The target is a YcfA family protein from Bacteria candidate phyla.

Target sequence: MPKIPTLKSREVEHILERAGFVFIRQKGSHRMYIQGMRAVVLPWHTKDLRKGTLSNIIARSGLSVEEFLNLR

Starting antibody Fv: VH: QVQLVQSGAEVKKPGASVKVSCKASGYDFTKSFINWVRQAPGQGLEWMGWIEFKRGRTNYAQKVQGRVTMTADTSTSTAYMDLRSLRSDDTAVYYCARLLLDDDDDDDEEKMVWGQGTTVTVSS VL: DIVMTQTPLSLSVTPGQPASISCKSSQSLPPLTPRHGIYWYLQKPGQPPQLLIYEMSNRASGVPDRFSGSGSGTDFTLKISRVEAEDVGIYYCMQISRKSDTFGQGTKVEIK

Here is the predicted structure of the unmutated complex.
Amino acid sequence: MPKIPTLKSREVEHILERAGFVFIRQKGSHRMYIQGMRAVVLPWHTKDLRKGTLSNIIARSGLSVEEFLNLR
Amino acid sequence: QVQLVQSGAEVKKPGASVKVSCKASGYDFTKSFINWVRQAPGQGLEWMGWIEFKRGRTNYAQKVQGRVTMTADTSTSTAYMDLRSLRSDDTAVYYCARLLLDDDDDDDEEKMVWGQGTTVTVSS
Amino acid sequence: DIVMTQTPLSLSVTPGQPASISCKSSQSLPPLTPRHGIYWYLQKPGQPPQLLIYEMSNRASGVPDRFSGSGSGTDFTLKISRVEAEDVGIYYCMQISRKSDTFGQGTKVEIK
């Protein structure tokens, strides 16, 4: 089972953009991204993302954990 | 109001090509993806691929890879799907579609906007 | 590739009665939970498809609460608690993956 590291919002945004997601808008403290028929919501702050939040983002991105981390 | 308006019906012979257009209006579509889905008579829906509108990046379904080219013209807000080497089993209604995130409520709701469809008939 | 199989392919329902449509994936969705990759569409007669349910259980804007989605593993279900005349059409499940999107064959719902 791949280990999910600690990541910040800017690092995750970079990964999503490299995966081909397009930033749509920021609504409050959350940024919204789309690729095809898939949408991802990213909390936007300076602290480390909680593991549950990061796991959910990875799942919604459609990438395996390995694929996601390789786009860092 | 977001709308996708497609080009009119086409009748083609086997071996020819068809290019279907999908014009978007009522929003900024430089931050969008256009999906293409077709439906053969009496059959279910078949996803063909998507194009990222601004950069022209594409992802094609394996079944049509090599025969399809999807393009976009941001100056006219129009996406195109070009299917080559047509066969009789390409006879279908072709739809363009776009995912929208609804801004009107507190909830992050997803909404799909579909074009009206373009009938392509391939016959000898 | 992931094949989505719907059952039944056709339903004939008395108005006001419940309906249930099953969708099974040919394999587990990789790193996705069922919640994130399963969508339901309705294609009413003469219309393009419309999104009913996104991410397995969330109703799209304007969809009545008589529609609900659920599932686990490879098995997913759309339920209509009380079928009305306006619910006639073909229902599709769809999965989204990083490689491609795949629709089920469709389930035609008719009123008796």
């Amino acid at each position: 089972m791949p280990k999910i590291p600690t990541l910040k919002s800017r690092e995750v945004e970079h990964i999503l953009e490299r995966a081909g997601f397009v930033f749509i808008r920021q609504k409050g403290s959350h940024r919204m991204y789309i690729q095809g028929m898939r949408a991802v919501v990213l909390p936007w702050h300076t602290k480390d993302l909680r593991k549950g939040t990061l796991s959910n983002i990875i799942a919604r991105s459609g990438l395996s954990v390995e694929e996601f981390l390789n786009l860092r | 109001q977001v709308q996708l308006v497609q080009s009119g019906a086409e009748v083609k012979k086997p071996g020819a090509s068809v290019k279907v257009s999908c014009k978007a209006s009522g929003y900024d579509f430089t931050k969008s993806f256009i999906n293409w889905v077709r439906q053969a008579p009496g059959q279910g829906l078949e996803w063909m691929g998507w194009i990222e509108f601004k950069r022209g990046r594409t992802n094609y379904a394996q079944k049509v890879q090599g025969r399809v080219t999807m393009t976009a013209d941001t100056s006219t807000s129009t996406a195109y799907m070009d299917l080559r080497s047509l066969r009789s089993d390409d006879t279908a209604v072709y739809y363009c579609a776009r995912l929208l995130l609804d801004d009107d409520d507190d909830d992050d709701e997803e909404k799909m906007v579909w074009g009206q469809g373009t009938t392509v008939t391939v016959s000898s | 590739d992931i094949v989505m199989t719907q059952t039944p392919l056709s339903l004939s329902v008395t108005p006001g009665q419940p309906a249930s449509i099953s969708c099974k994936s040919s394999q587990s969705l990789p790193p996705l939970t069922p919640r994130h990759g399963i969508y339901w569409y309705l294609q009413k007669p003469g219309q393009p498809p419309q999104l009913l349910i996104y991410e397995m259980s969330n109703r799209a804007s304007g969809v009545p609460d008589r529609f609900s989605g659920s599932g686990s593993g490879t098995d997913f279900t759309l339920k209509i608690s009380r079928v009305e005349a306006e619910d006639v059409g073909i229902y599709y499940c769809m999965q989204i993956s990083r490689k491609s999107d795949t629709f089920g064959q469709g389930t035609k719902v008719e009123i008796k």

The site spans target strands carrying nonpolar V22, M32 and I34 and basic R25, K27 and R38, a loop presenting M37, and a helix bearing A59 and R60. Antibody residues are marked heavy or light and numbered sequentially along each chain; unmarked residues are the target's. All structures and binding changes here are computed, not measured.

Does combining heavy L101->E with light R98->N reduce binding?

Result: Yes, predicted binding falls. Heavy L101 originally rests against M32 and I34, and light R98 against L63. Placing a charge on a nonpolar patch may be costly, but this candidate cannot be positioned reliably, so the cause is uncertain. The starting design remains the baseline.

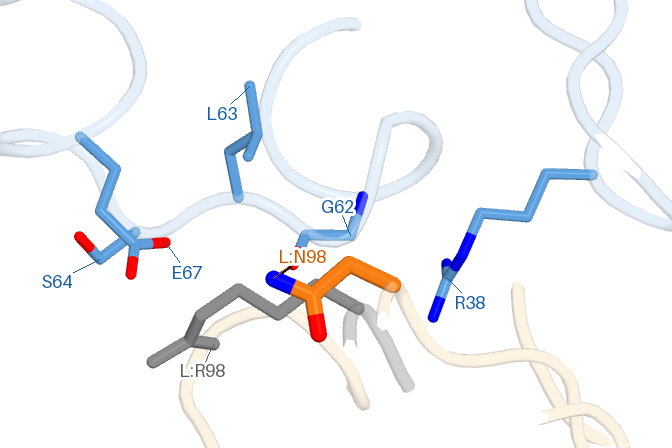
Light R98->N near G62 and L63, with the old side chain gray, the new one orange and target residues blue. Each close-up shows one of several predicted models, with close polar atoms joined by dashes; the description keeps to bonds found in a majority of the models.

Do heavy N35->D, D105->I and D107->R, with light L32->E, make the antibody stick better?

Result: No, modelled binding worsens, and the mutations are dropped. In the baseline, heavy N35 touches M37, heavy D105 makes a backbone hydrogen bond to K27, and the other two graze K27 and A59. An acid beside nonpolar M37 could be unfavorable, though the new contacts are too uncertain to tell.

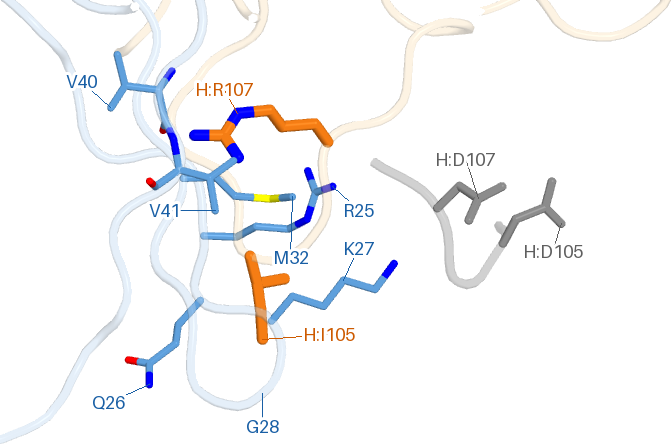
Heavy D105->I and D107->R, overlaid on the earlier pose near R25 and K27.

With heavy K31->R and E110->W plus light H36->M and G37->S, is the binder stronger or weaker?

Result: Stronger, by prediction, and this becomes the baseline. Heavy W110 lies against M32, I34 and A39, where glutamate hardly reached the target, while heavy L99 and L101 lose I34. Light S37 adds a hydrogen bond to R38. Heavy R31 keeps V22 but loses I24, and light M36 loses A59. An aromatic ring covering nonpolar strands plausibly helps, although no mutation is tested alone.

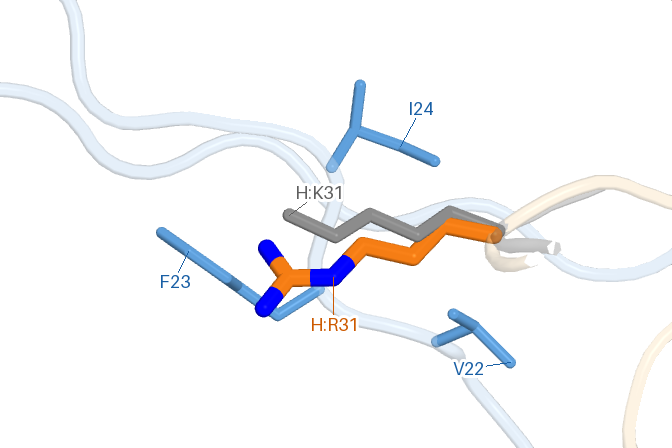
Heavy K31->R beside V22, F23 and I24.

Do light R35->Q and S37->G weaken binding?

Result: No, predicted binding holds, and the baseline stays. Light position 35 has no lasting contact either way. Glycine gives up the hydrogen bond to R38, and light I96 loses M37, suggesting that neither contact is essential here.

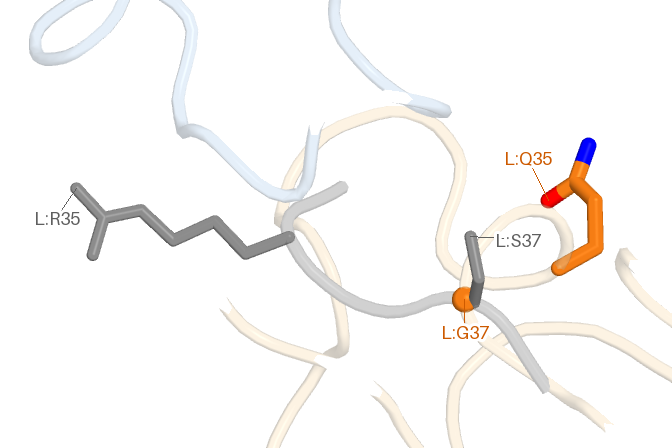
Light R35->Q and S37->G, with no target residue close enough to draw.

Would you expect heavy L101->V and light I96->V to improve binding?

Result: Yes, computed binding improves, and both enter the baseline. Heavy V101 keeps M32 but releases R25. Light V96 retains isoleucine's contacts with M37 and R38, including the backbone hydrogen bond. Nearby, light R98 gains hydrogen bonds to Q35 and the A19 backbone, so the smaller side chains may let the loops settle differently.

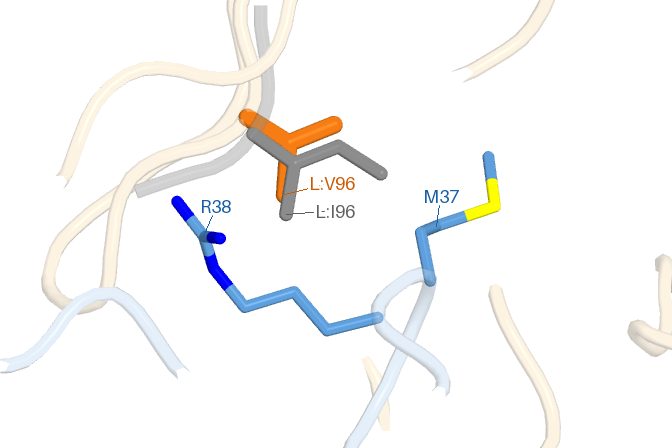
Light I96->V beside M37 and R38.

Which describes the candidate with heavy D103->I and D108->E: stronger than the baseline, or weaker?

Result: Much stronger in the model, making it the new baseline. Heavy I103 trades a backbone hydrogen bond to K27 for packing against H30, M32 and V41. The longer heavy E108 keeps the R60 salt bridge and also reaches V41. Heavy V101 loses M32, but heavy D102 gains salt bridges to R25 and K27. Together, the mutations appear to match nonpolar surface with nonpolar surface and acids with bases.

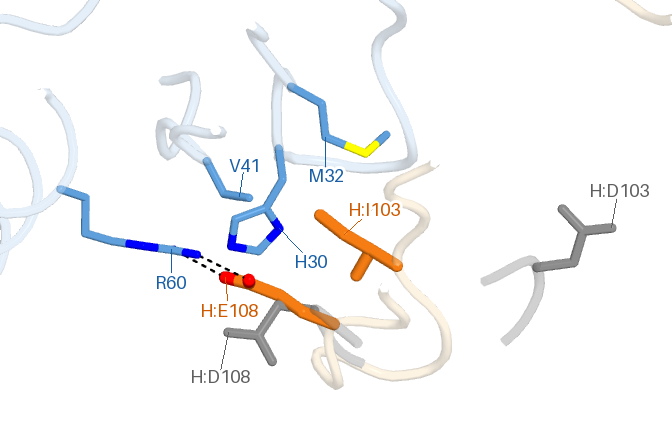
Heavy D103->I and D108->E among H30, M32, V41 and R60.

Is binding reduced by heavy R31->H and V101->I with light R98->K and D101->A?

Result: No, it is predicted to hold, leaving the baseline unchanged. Heavy I101 adds M32 and I34, while heavy H31 keeps I24 but loses F23. Light K98 exchanges arginine's hydrogen bonds for a salt bridge to E67, and light position 101 only brushes M37 either way. Gains and losses may cancel.

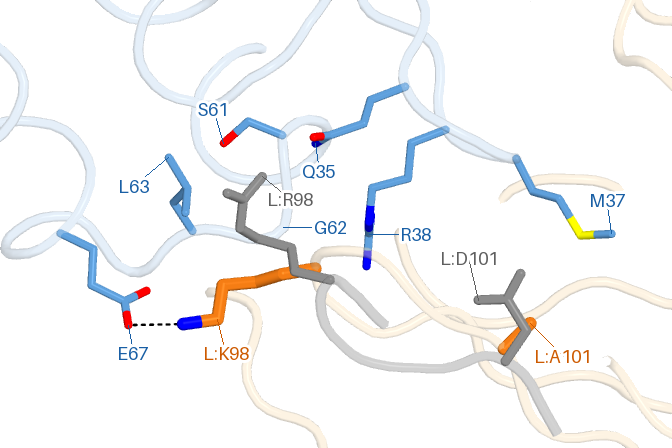
Light R98->K and D101->A near M37, L63 and E67.

Do light T33->I and R98->Q tighten the antibody's grip?

Result: No, modelled binding stays roughly level, and neither is kept. Light I33 meets A59 as threonine does. Light Q98 keeps Q35 and L63 and bonds to the backbone of S61 instead of A19, suggesting that a neutral hydrogen bond donor can serve here.

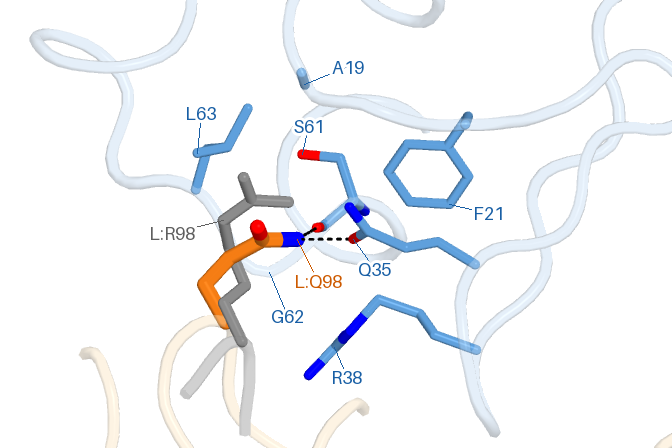
Light R98->Q near A19, Q35, S61 and L63.

Do light V96->L and R98->K give a stronger binder or a weaker one?

Result: Neither; predicted binding is equivalent, so the baseline stands. Light L96 preserves the contacts with M37 and R38. Light K98 pairs with E67, perhaps offsetting the loss of arginine's hydrogen bonds and packing.

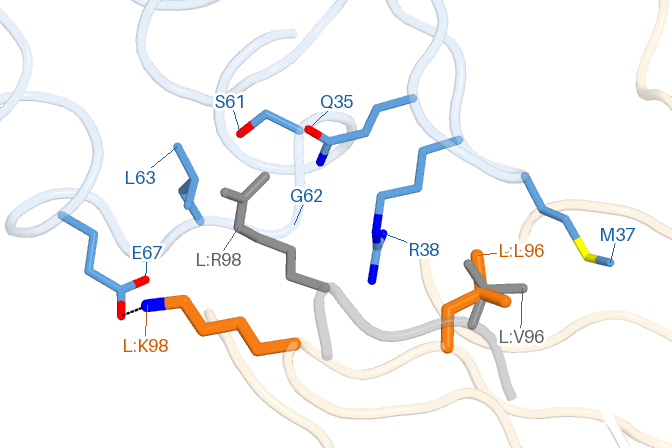
Light V96->L and R98->K near M37, R38 and E67.

Does pairing heavy R31->V with heavy D106->S cost any binding?

Result: No, computed binding is about the same, and the baseline remains. Heavy V31 loses F23 and I24, and heavy S106 loses a faint contact with H30. Possible compensation comes from heavy D28 forming a salt bridge with R25 and heavy L99 reaching R38.

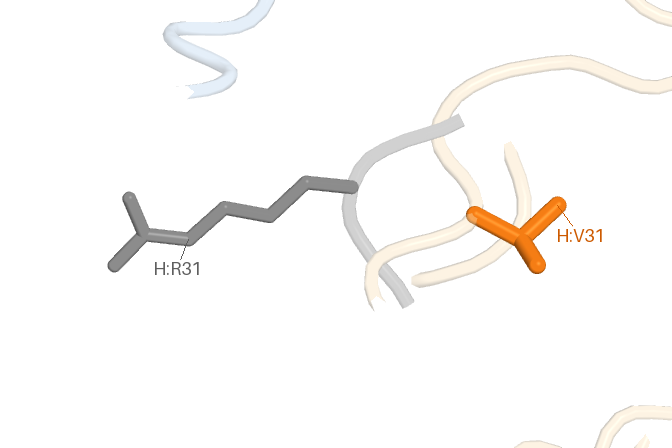
Heavy R31->V, with the old binder overlaid on the new pose.

Can heavy D102->G and light S37->Y make the antibody hold on better?

Result: No, predicted binding is far worse, and both are discarded. Heavy G102 forfeits the salt bridges to R25 and K27, while light Y37 leans against R38 instead of hydrogen bonding to it. Heavy E108 also loses V41 and R60, and heavy L99 loses I34. Since removing the light S37 hydrogen bond is tolerated earlier, the likelier causes are the missing acid, a floppier loop or tyrosine's bulk, which this candidate cannot separate.

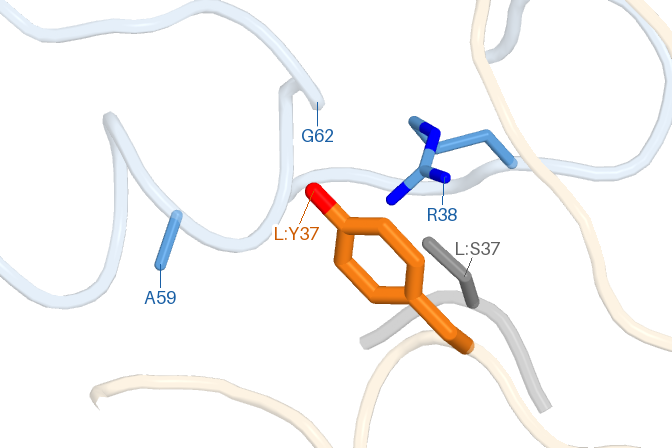
Light S37->Y near R38, A59 and G62.

Is a candidate carrying heavy D28->S and light M36->F stronger or weaker?

Result: Neither; it matches the baseline in the model and is set aside. Light F36 reproduces methionine's packing against A59 and R60 and its backbone hydrogen bond to R38, so either nonpolar shape seems to fit. Heavy S28 loses only a glancing contact with I24.

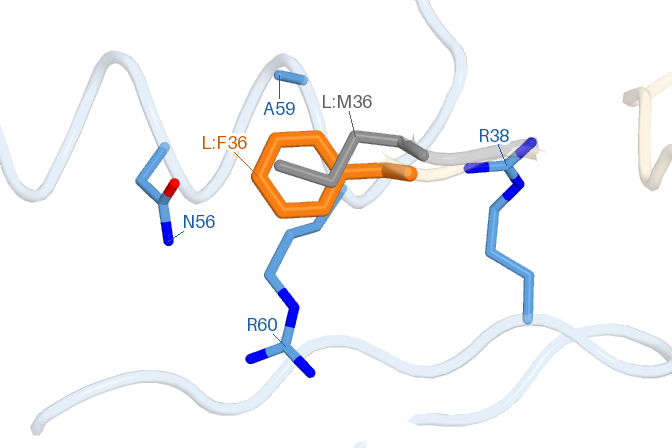
Light M36->F beside R38, A59 and R60.

Does heavy D28->S with light T33->I lower binding?

Result: No, expected binding holds, and so does the baseline. The faint I24 contact again disappears, while isoleucine, branched like threonine, still sits against A59.

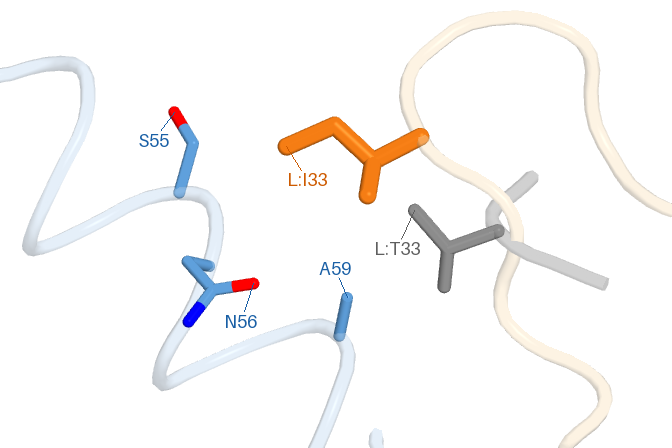
Light T33->I near S55, N56 and A59.

Does binding improve with heavy R31->K and light P30->D, L32->K and T33->I?

Result: No, the prediction hardly moves, and none is carried forward. Heavy K31 keeps I24 but loses F23. Light D30 stops grazing G62 and light I33 leaves A59, while light K32 newly reaches M1. These contacts appear to be exchangeable.

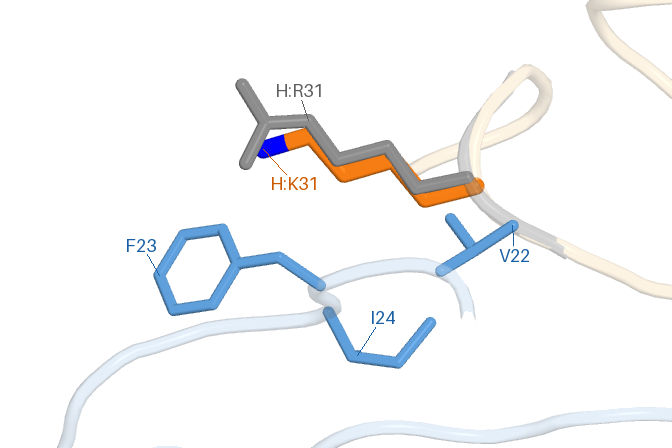
Heavy R31->K beside V22, F23 and I24.

Does heavy D28->S with light T33->I, S97->G and R98->Q yield a stronger or weaker binder?

Result: Neither; modelled binding is comparable, and the baseline is retained. Light I33 shifts from A59 to G62, and light Q98 replaces arginine's contacts with a hydrogen bond to the G62 backbone. Light position 97 still skims R38, and heavy S28 loses its slight touch on I24. The contacts do not explain why these losses cost so little.

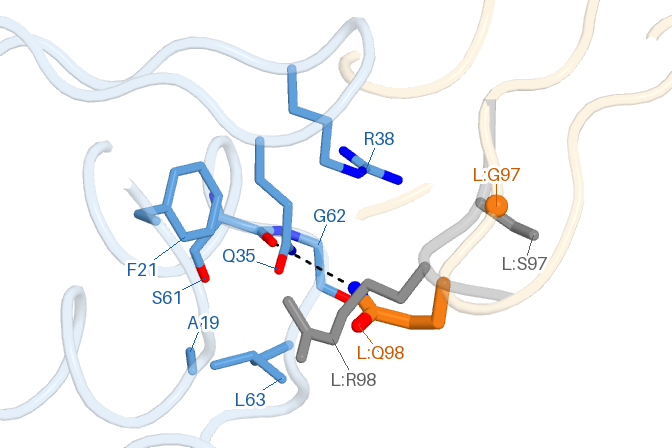
Light S97->G and R98->Q near Q35, R38 and G62.

The best design overall carries heavy K31->R, L101->V, D103->I, D108->E and E110->W with light H36->M, G37->S and I96->V. It is predicted to bind far better than the start.

Final sequence: VH: QVQLVQSGAEVKKPGASVKVSCKASGYDFTRSFINWVRQAPGQGLEWMGWIEFKRGRTNYAQKVQGRVTMTADTSTSTAYMDLRSLRSDDTAVYYCARLLVDIDDDDEEWKMVWGQGTTVTVSS VL: DIVMTQTPLSLSVTPGQPASISCKSSQSLPPLTPRMSIYWYLQKPGQPPQLLIYEMSNRASGVPDRFSGSGSGTDFTLKISRVEAEDVGIYYCMQVSRKSDTFGQGTKVEIK

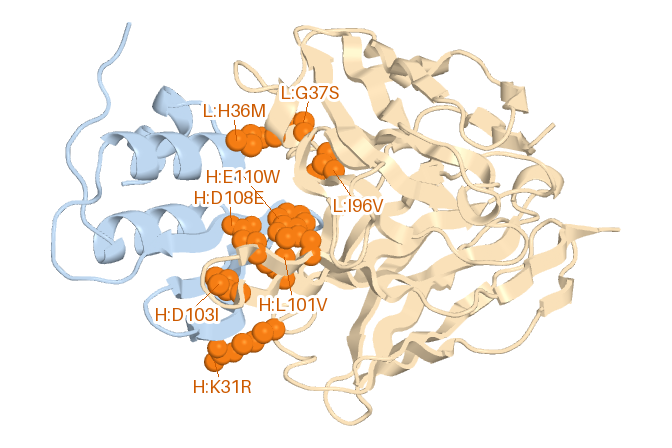
The final complex, with the target pale blue, the antibody pale orange and mutated side chains as orange spheres.

The predictions favor a heavy CDR3 that mixes nonpolar and acidic side chains: valine or isoleucine at heavy 101, isoleucine at heavy 103 and tryptophan at heavy 110 over the M32, A39 and V41 surface, with heavy D102 facing R25 and K27 and heavy E108 facing R60. These preferences are inferred from grouped mutations. The favored design also keeps heavy F33 against V22 and I34, and surrounds M37 with heavy N35, L99 and M112 and light M94 and V96.

The model accepts methionine or phenylalanine at light 36 against the helix, and allows variety at heavy 28 and 31 and light 33 and 98. It disfavors combinations that put an acid at heavy 35 or 101, beside nonpolar target residues, or that remove the heavy D102 acid while placing a bulky ring at light 37.